# Minibinder mutants against a bacterial GTP pyrophosphokinase

Target, bacterial GTP pyrophosphokinase: MNDLDARINKIVEHYSNDESLRFKLNKTKNNVQNLFEMNPAFNVNGHSVIHSIRSRIKDPEHLRDKLKRKSSLNRKITIDNYLTEITDLVGVRVLFLFQNQFKIIHEGILESIKHDEWKLVEEPKAYTWDPEMEKIYESMNIKHERKDSHYTSVHYVIKRDNDYNDVCCEIQIRTLFEEVWGEMDHTINYPYKTGSVACQEQLKVMAKLVGSGTRLCDSLFKSYEEHKSTHAQILEEKQD

Starting minibinder: SVEQEIVDLVRKGKILEAARLFLDTYGGSAKAFRRMIRILMEELGSTEEGREAALLFLIYVAYRAKDSDILRGSFNADDD

This is the structural model for those sequences.
Amino acid sequence: MNDLDARINKIVEHYSNDESLRFKLNKTKNNVQNLFEMNPAFNVNGHSVIHSIRSRIKDPEHLRDKLKRKSSLNRKITIDNYLTEITDLVGVRVLFLFQNQFKIIHEGILESIKHDEWKLVEEPKAYTWDPEMEKIYESMNIKHERKDSHYTSVHYVIKRDNDYNDVCCEIQIRTLFEEVWGEMDHTINYPYKTGSVACQEQLKVMAKLVGSGTRLCDSLFKSYEEHKSTHAQILEEKQD
Amino acid sequence: SVEQEIVDLVRKGKILEAARLFLDTYGGSAKAFRRMIRILMEELGSTEEGREAALLFLIYVAYRAKDSDILRGSFNADDD
Repeated sequence: MNDLDARINKIVEHYSNDESLRFKLNKTKNNVQNLFEMNPAFNVNGHSVIHSIRSRIKDPEHLRDKLKRKSSLNRKITIDNYLTEITDLVGVRVLFLFQNQFKIIHEGILESIKHDEWKLVEEPKAYTWDPEMEKIYESMNIKHERKDSHYTSVHYVIKRDNDYNDVCCEIQIRTLFEEVWGEMDHTINYPYKTGSVACQEQLKVMAKLVGSGTRLCDSLFKSYEEHKSTHAQILEEKQD
Repeated sequence: SVEQEIVDLVRKGKILEAARLFLDTYGGSAKAFRRMIRILMEELGSTEEGREAALLFLIYVAYRAKDSDILRGSFNADDD
């Protein structure tokens, strides 16, 4: 067993078996999930903008794989620093339906960080292939980047603003449409990218179809909001 | 097979009927969802109509299965 493998084994053993750390991981996971479930900022006009929330603690073997990849990038990660170097030991994914409601979610997260004992570990970062979304992120001062895979997500990394818990949580925000595409991509390309050129091209076309569907859903939601506001105004006029 | 029945319904544009059959048979099974993705891409992925119908079916199933682990595969693997 070489020195790198021994170092990784020590980290994974600690991660898997240290009861204090396991408690902190679970507490962080539950607290971040509650940030989205309990905050009225995410309820608009009598309904939640959030479709669903998923949370997980990174599997020890996925941590092992990540440590191997990070080590090949000539980064020394040890038992003394891995909690700060690996920022996704806790993952929370938040799905929403209407892309035009992203701003509500983004601002709600930033307000919670500002007021509720959280700290941003990294600047928020968007991944998108769509020029229209790039314009939106630029207008909101959100850094953005393209990935070859057409991956789309907005990432936040937070931790508690205290000295007791160094565990980070990565929050990933996506529309349901983007998430379904991600599952298709995962099914076909994980752990190994498909050799089928046809499948790769079909996935790319489907990513563009997701973009079009998202814009249609936004248009329908705006029409619904206009109708609801007009209806409420009519009812108020009748009461007077 | 139930899977072929679902594919036939999706091909005909009967998305809600296909999704009901899937959910009644498999619930929110992530394994079944991923297998259905593979089948739909193979059977319907070569045409624009097929891709649209398959995507609508998958989104609707995912929408209705929100309390399940149906999408856990990409979430658990997405480390970057």

All structures and binding changes here were predicted by computer, and none was measured.

## Phenylalanine in place of Arg34

Arg34, in the binder's third helix, formed a salt bridge with the target's Glu183 and lay against Thr187. The predicted effect of phenylalanine on affinity was strongly detrimental, and the starting sequence remained the working design. The mutant could not be placed reliably on the target, perhaps because a neutral ring cannot pair with the glutamate.

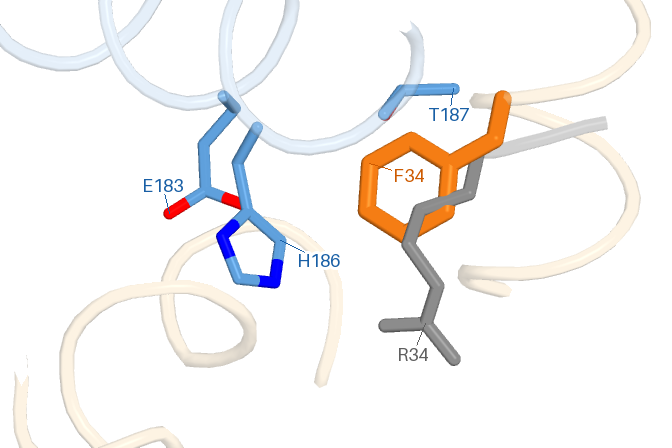
Phenylalanine (orange) in place of Arg34 (gray), with the target's Glu183, His186 and Thr187 (blue). Dashes in these pictures mark polar contacts in a single prediction; the text counts only contacts that most of the models share.

## Valine, isoleucine and aspartate in place of Glu52, Tyr63 and Gly73

In the fourth helix, Glu52 touched the target's Leu209, while Tyr63 contacted Leu97, Leu176 and His51, with a backbone hydrogen bond to the last. Gly73 grazed the target's Glu183 and His186. There was reason to expect much weaker binding from the three replacements, which were dropped. No dependable bound arrangement emerged, and the blame could not be assigned to any one of them.

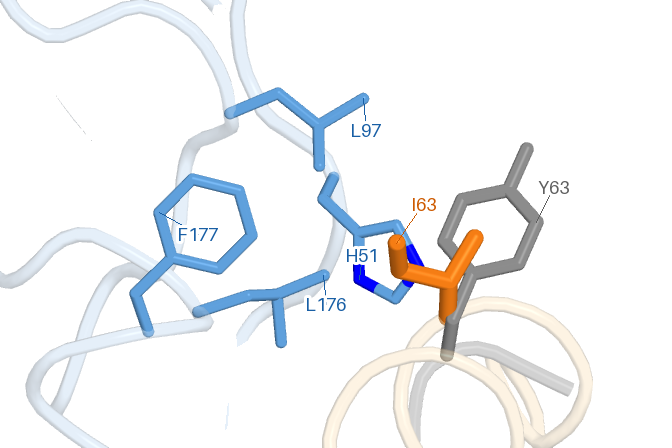
Isoleucine in place of Tyr63, with the target's His51, Leu97, Leu176 and Phe177.

## Aspartate in place of Lys66

The binder's loop residue Lys66 rested on the target's His51 and made a backbone hydrogen bond to Arg54. With aspartate, predicted binding decreased, so lysine stayed. Aspartate, probably too short, only brushed these residues, and the binder's Arg34 also lost its salt bridge.

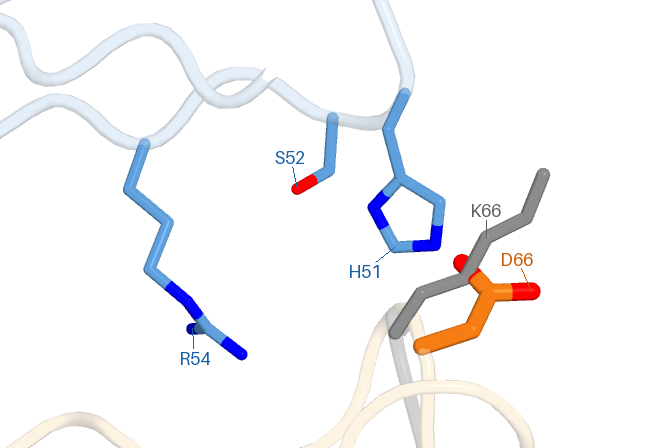
Aspartate in place of Lys66, with the target's His51, Ser52 and Arg54.

## Alanine in place of Ser46

Ser46, in a binder loop, had marginal contact with the target's Gln202. The prediction for alanine was essentially no change in binding, and serine was retained. Alanine was equally peripheral, suggesting that the hydroxyl contributed little.

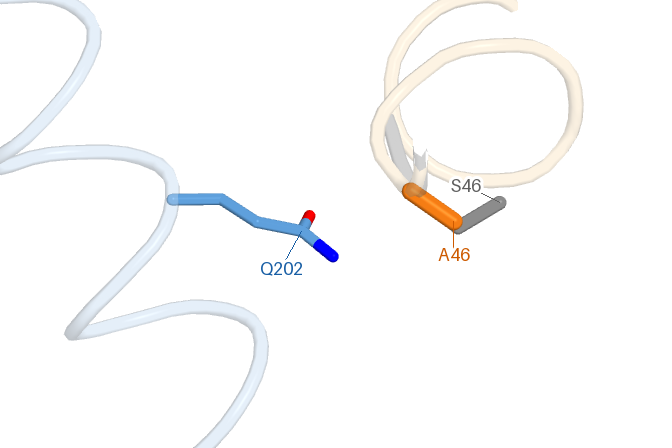
Alanine in place of Ser46, with the target's Gln202.

## Phenylalanine in place of Asp79

Asp79, in the fifth helix, made a salt bridge with the target's Lys58 and a backbone hydrogen bond to the target's Lys66, but sat near the like-charged Asp88. The model suggested that phenylalanine would bind more avidly, and this mutant became the working design.

The new residue lay across the target's strands at Arg56, Gly91, Val92, Glu170 and Gln172, with backbone hydrogen bonds to Arg56 and Lys58. Covering this surface and removing the repulsion probably outweighed the lost salt bridge.

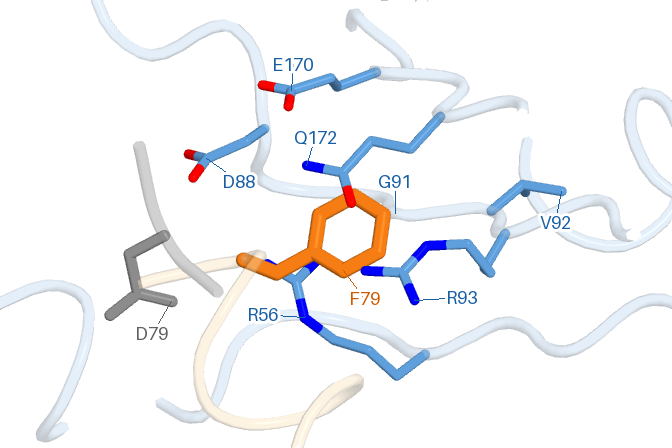
Phenylalanine in place of Asp79, with the target's Arg56, Asp88, Gly91, Val92, Arg93, Glu170 and Gln172.

## Phenylalanine, leucine and serine in place of Met41, Ile70 and Arg72

Met41, in the third helix, nestled against the target's Met184, Gln202, Leu203 and Met206. Ile70 and Arg72 skimmed the target's Glu183, and Arg72 also Arg54. The computed effect on affinity was beneficial, and all three replacements were carried forward.

Phe41 kept methionine's partners and added Ile188, while Leu70 and Ser72 stayed marginal. The binder's Ser74 gained a hydrogen bond to the target's Arg174. Which replacement helped was unclear.

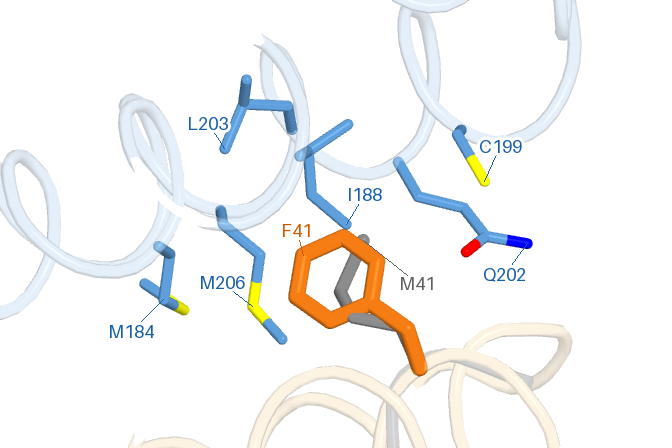
Phenylalanine in place of Met41, with the target's Met184, Ile188, Cys199, Gln202, Leu203 and Met206.

## Aspartate in place of Phe79

This reversion removed the ring lying on the target's strands around Arg56 and Val92. Binding was expected to weaken, and Phe79 stayed. Aspartate found only a salt bridge with the target's Arg69, and the binder's Asp78 lost its packing against Arg93 and Tyr151. Again, broad contact seemed worth more here than an ion pair.

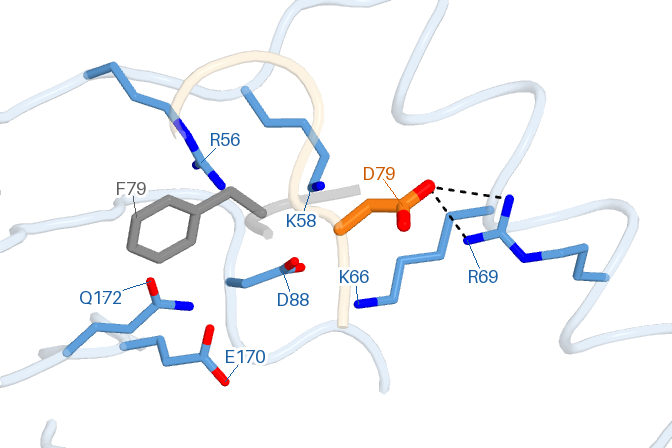
Aspartate in place of Phe79, with the target's Arg56, Lys58, Lys66, Arg69, Asp88, Glu170 and Gln172.

## Histidine in place of Leu58

Leu58, in the fourth helix, leaned on the target's Met184. With histidine, predicted binding fell steeply, and leucine was kept. Histidine still touched Met184, so the contacts did not explain the fall. Burying a polar ring in greasy surroundings may have been costly.

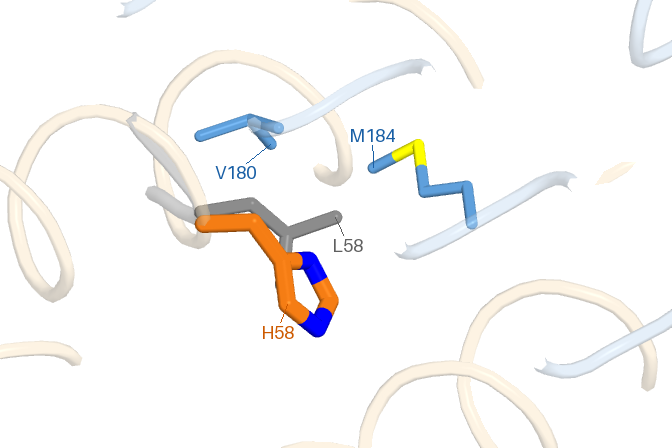
Histidine in place of Leu58, with the target's Val180 and Met184.

## Leucines in place of Phe41 and Tyr63, glutamate in place of Asp78

Phe41 filled the target's patch around Met184, and Tyr63 met His51, Leu97 and Leu176. Asp78, in the fifth helix, formed salt bridges with the target's Arg93 and Arg174. The forecast was a loss of binding, and the working design stood.

Leu41 reached only Ile188 and Leu63 lost His51, whereas Glu78 kept both salt bridges. Reduced packing was a plausible cause, though the replacements were not separated.

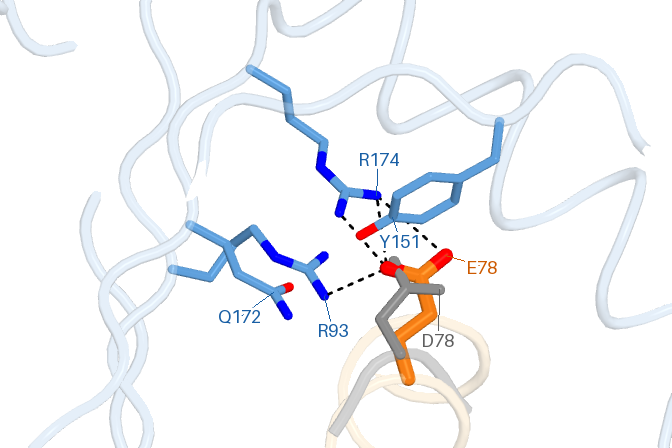
Glutamate in place of Asp78, with the target's Arg93, Tyr151, Gln172 and Arg174.

## Methionine in place of Phe41

Phe41 contacted the target's Met184, Ile188, Gln202, Leu203 and Met206. With methionine restored, the binder was predicted to bind much as before, and phenylalanine stayed. Methionine held on to Met184, Gln202 and Met206. Either large nonpolar side chain apparently sufficed, so Phe41 alone was unlikely to explain the earlier gain alongside Leu70 and Ser72.

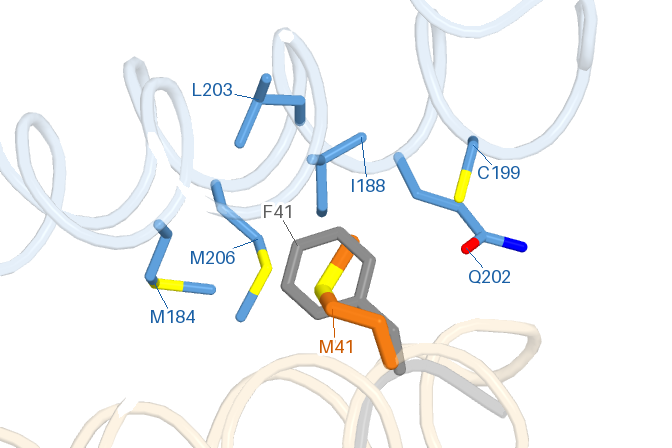
Methionine in place of Phe41, with the target's Met184, Ile188, Cys199, Gln202, Leu203 and Met206.

## Glutamate in place of Phe41

This mutant put a charge where Phe41 met the same largely nonpolar patch. The modelled effect on affinity was detrimental, and it was set aside. Glutamate touched the target's Ile188, Cys199 and Gln202 but neither methionine, and probably suffered from having no positive partner.

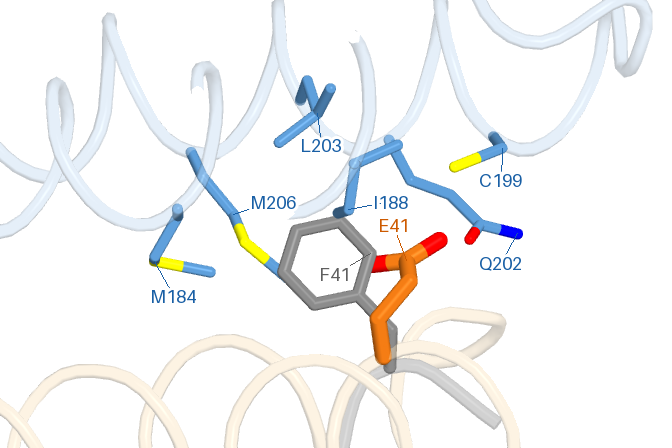
Glutamate in place of Phe41, with the target's Met184, Ile188, Cys199, Gln202, Leu203 and Met206.

## Threonine in place of Ile37

Ile37, in the third helix, sat against the target's Glu183, Met184 and Thr187. Threonine was expected to make binding far weaker and was not adopted. It kept Met184 and Thr187 but lost Glu183. Being smaller and more polar, it likely filled this central site poorly.

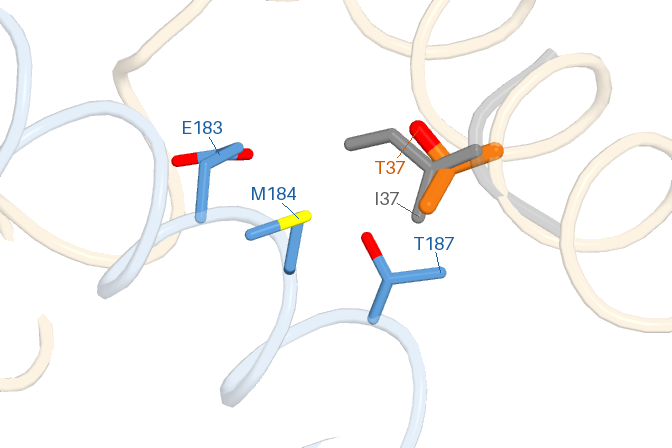
Threonine in place of Ile37, with the target's Glu183, Met184 and Thr187.

## Phenylalanine in place of Gly45

Gly45, in the loop after the third helix, scarcely reached the target's Gln202. With phenylalanine, predicted binding increased, and the replacement joined the working design.

The ring settled on the target's Met184, Gln202 and Met206. The binder's Leu55 also gained Met206, while Phe41 gave up Leu203 and Met206. The added bulk probably covered nonpolar surface that glycine could not.

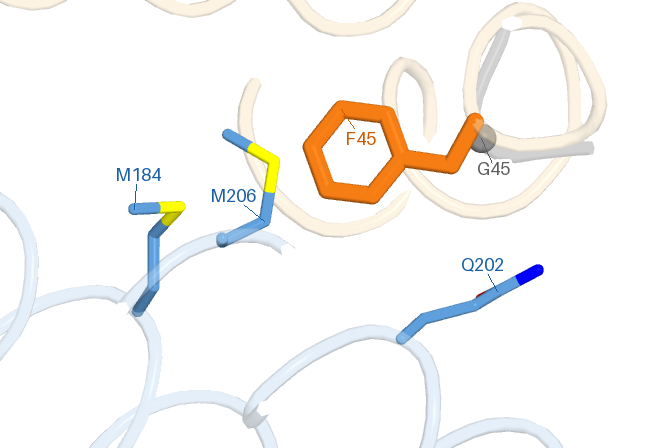
Phenylalanine in place of Gly45, with the target's Met184, Gln202 and Met206.

## Tyrosine, glutamate and glutamate in place of Phe41, Ile59 and Asp78

Phe41 now touched the target's Met184, Ile188 and Gln202. Ile59, in the fourth helix, met the target's Leu176, Phe177 and Val180, and Asp78 paired with Arg93 and Arg174. The prediction was a large loss of binding, so none of the replacements was kept.

Tyr41 contacted only Cys199, and Glu59 lost Leu176 while bringing charge against Phe177 and Val180. Glu78 retained its salt bridges but lay near the target's acidic Asp185 as well as Glu179. Any of these could have contributed.

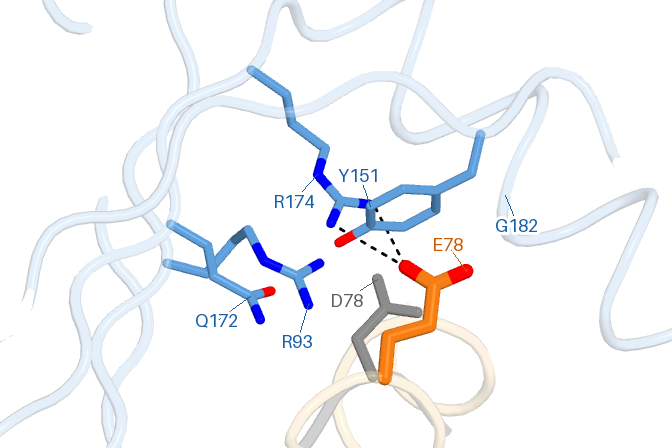
Glutamate in place of Asp78, with the target's Arg93, Tyr151, Gln172, Arg174 and Gly182.

## Histidine, asparagine and isoleucine in place of Phe45, Lys66 and Leu71

Among these loop residues, Phe45 covered the target's Met184, Gln202 and Met206, Lys66 touched His51, and Leu71 met Glu179, Val180 and Glu183. The mutant was modelled as binding far less avidly and was discarded.

His45 kept only Gln202, Asn66 hardly reached His51, and Ile71 lost Val180 while gaining a backbone hydrogen bond to Arg54. Thinner packing at all three sites may have added up.

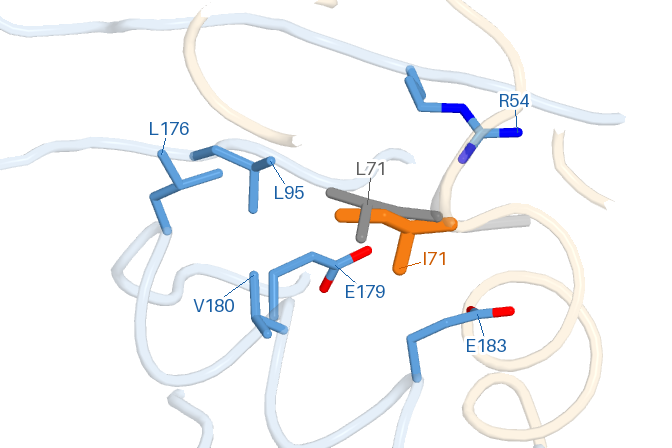
Isoleucine in place of Leu71, with the target's Arg54, Leu95, Leu176, Glu179, Val180 and Glu183.

## Serine in place of Ala77

Ala77, in the fifth helix, lightly touched the target's His186. The predicted effect of serine on affinity was detrimental, so alanine remained. Serine hydrogen-bonded to His186 and contacted Tyr190, gains that did not explain the result. The binder's Asp78 lost its packing against Arg93, which may have mattered more.

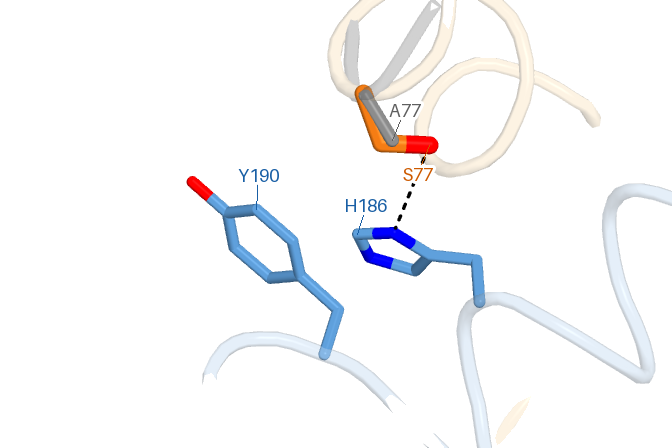
Serine in place of Ala77, with the target's His186 and Tyr190.

## The final design and the target's preferences

The best design carried Phe41, Phe45, Leu70, Ser72 and Phe79. It had a confidently modelled interface and was predicted to bind far better than the starting design.

Final minibinder: SVEQEIVDLVRKGKILEAARLFLDTYGGSAKAFRRMIRILFEELFSTEEGREAALLFLIYVAYRAKDSDLLSGSFNADFD

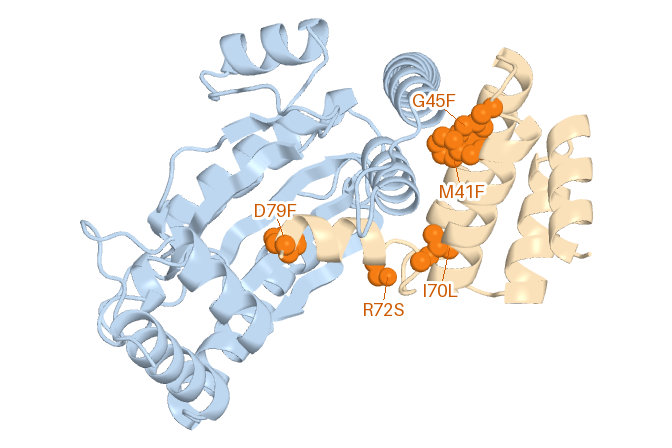
The final complex, with the target pale blue, the binder pale orange and side chains that differ from the start as orange spheres.

The predictions favored nonpolar bulk against the target's helices around Met184 and Met206: isoleucine at binder position 37, phenylalanine or methionine at 41, phenylalanine at 45 and leucine at 58. Binder residues Leu55, Ile59, Tyr63 and Leu71 extended this packing, though none was tested alone. On the target's strands, phenylalanine at binder position 79 was preferred to aspartate.

Among charged binder residues, the predictions favored keeping Arg34 opposite the target's Glu183 and Lys66 beside His51. The binder's Asp78 paired with the target's Arg93 and Arg174, and both mutants with glutamate there fared worse, though alongside other replacements.

The changes to avoid, by these predictions, were polar or charged side chains at 37, 41 and 58, phenylalanine at 34, aspartate at 66 and serine at 77, despite its added hydrogen bond.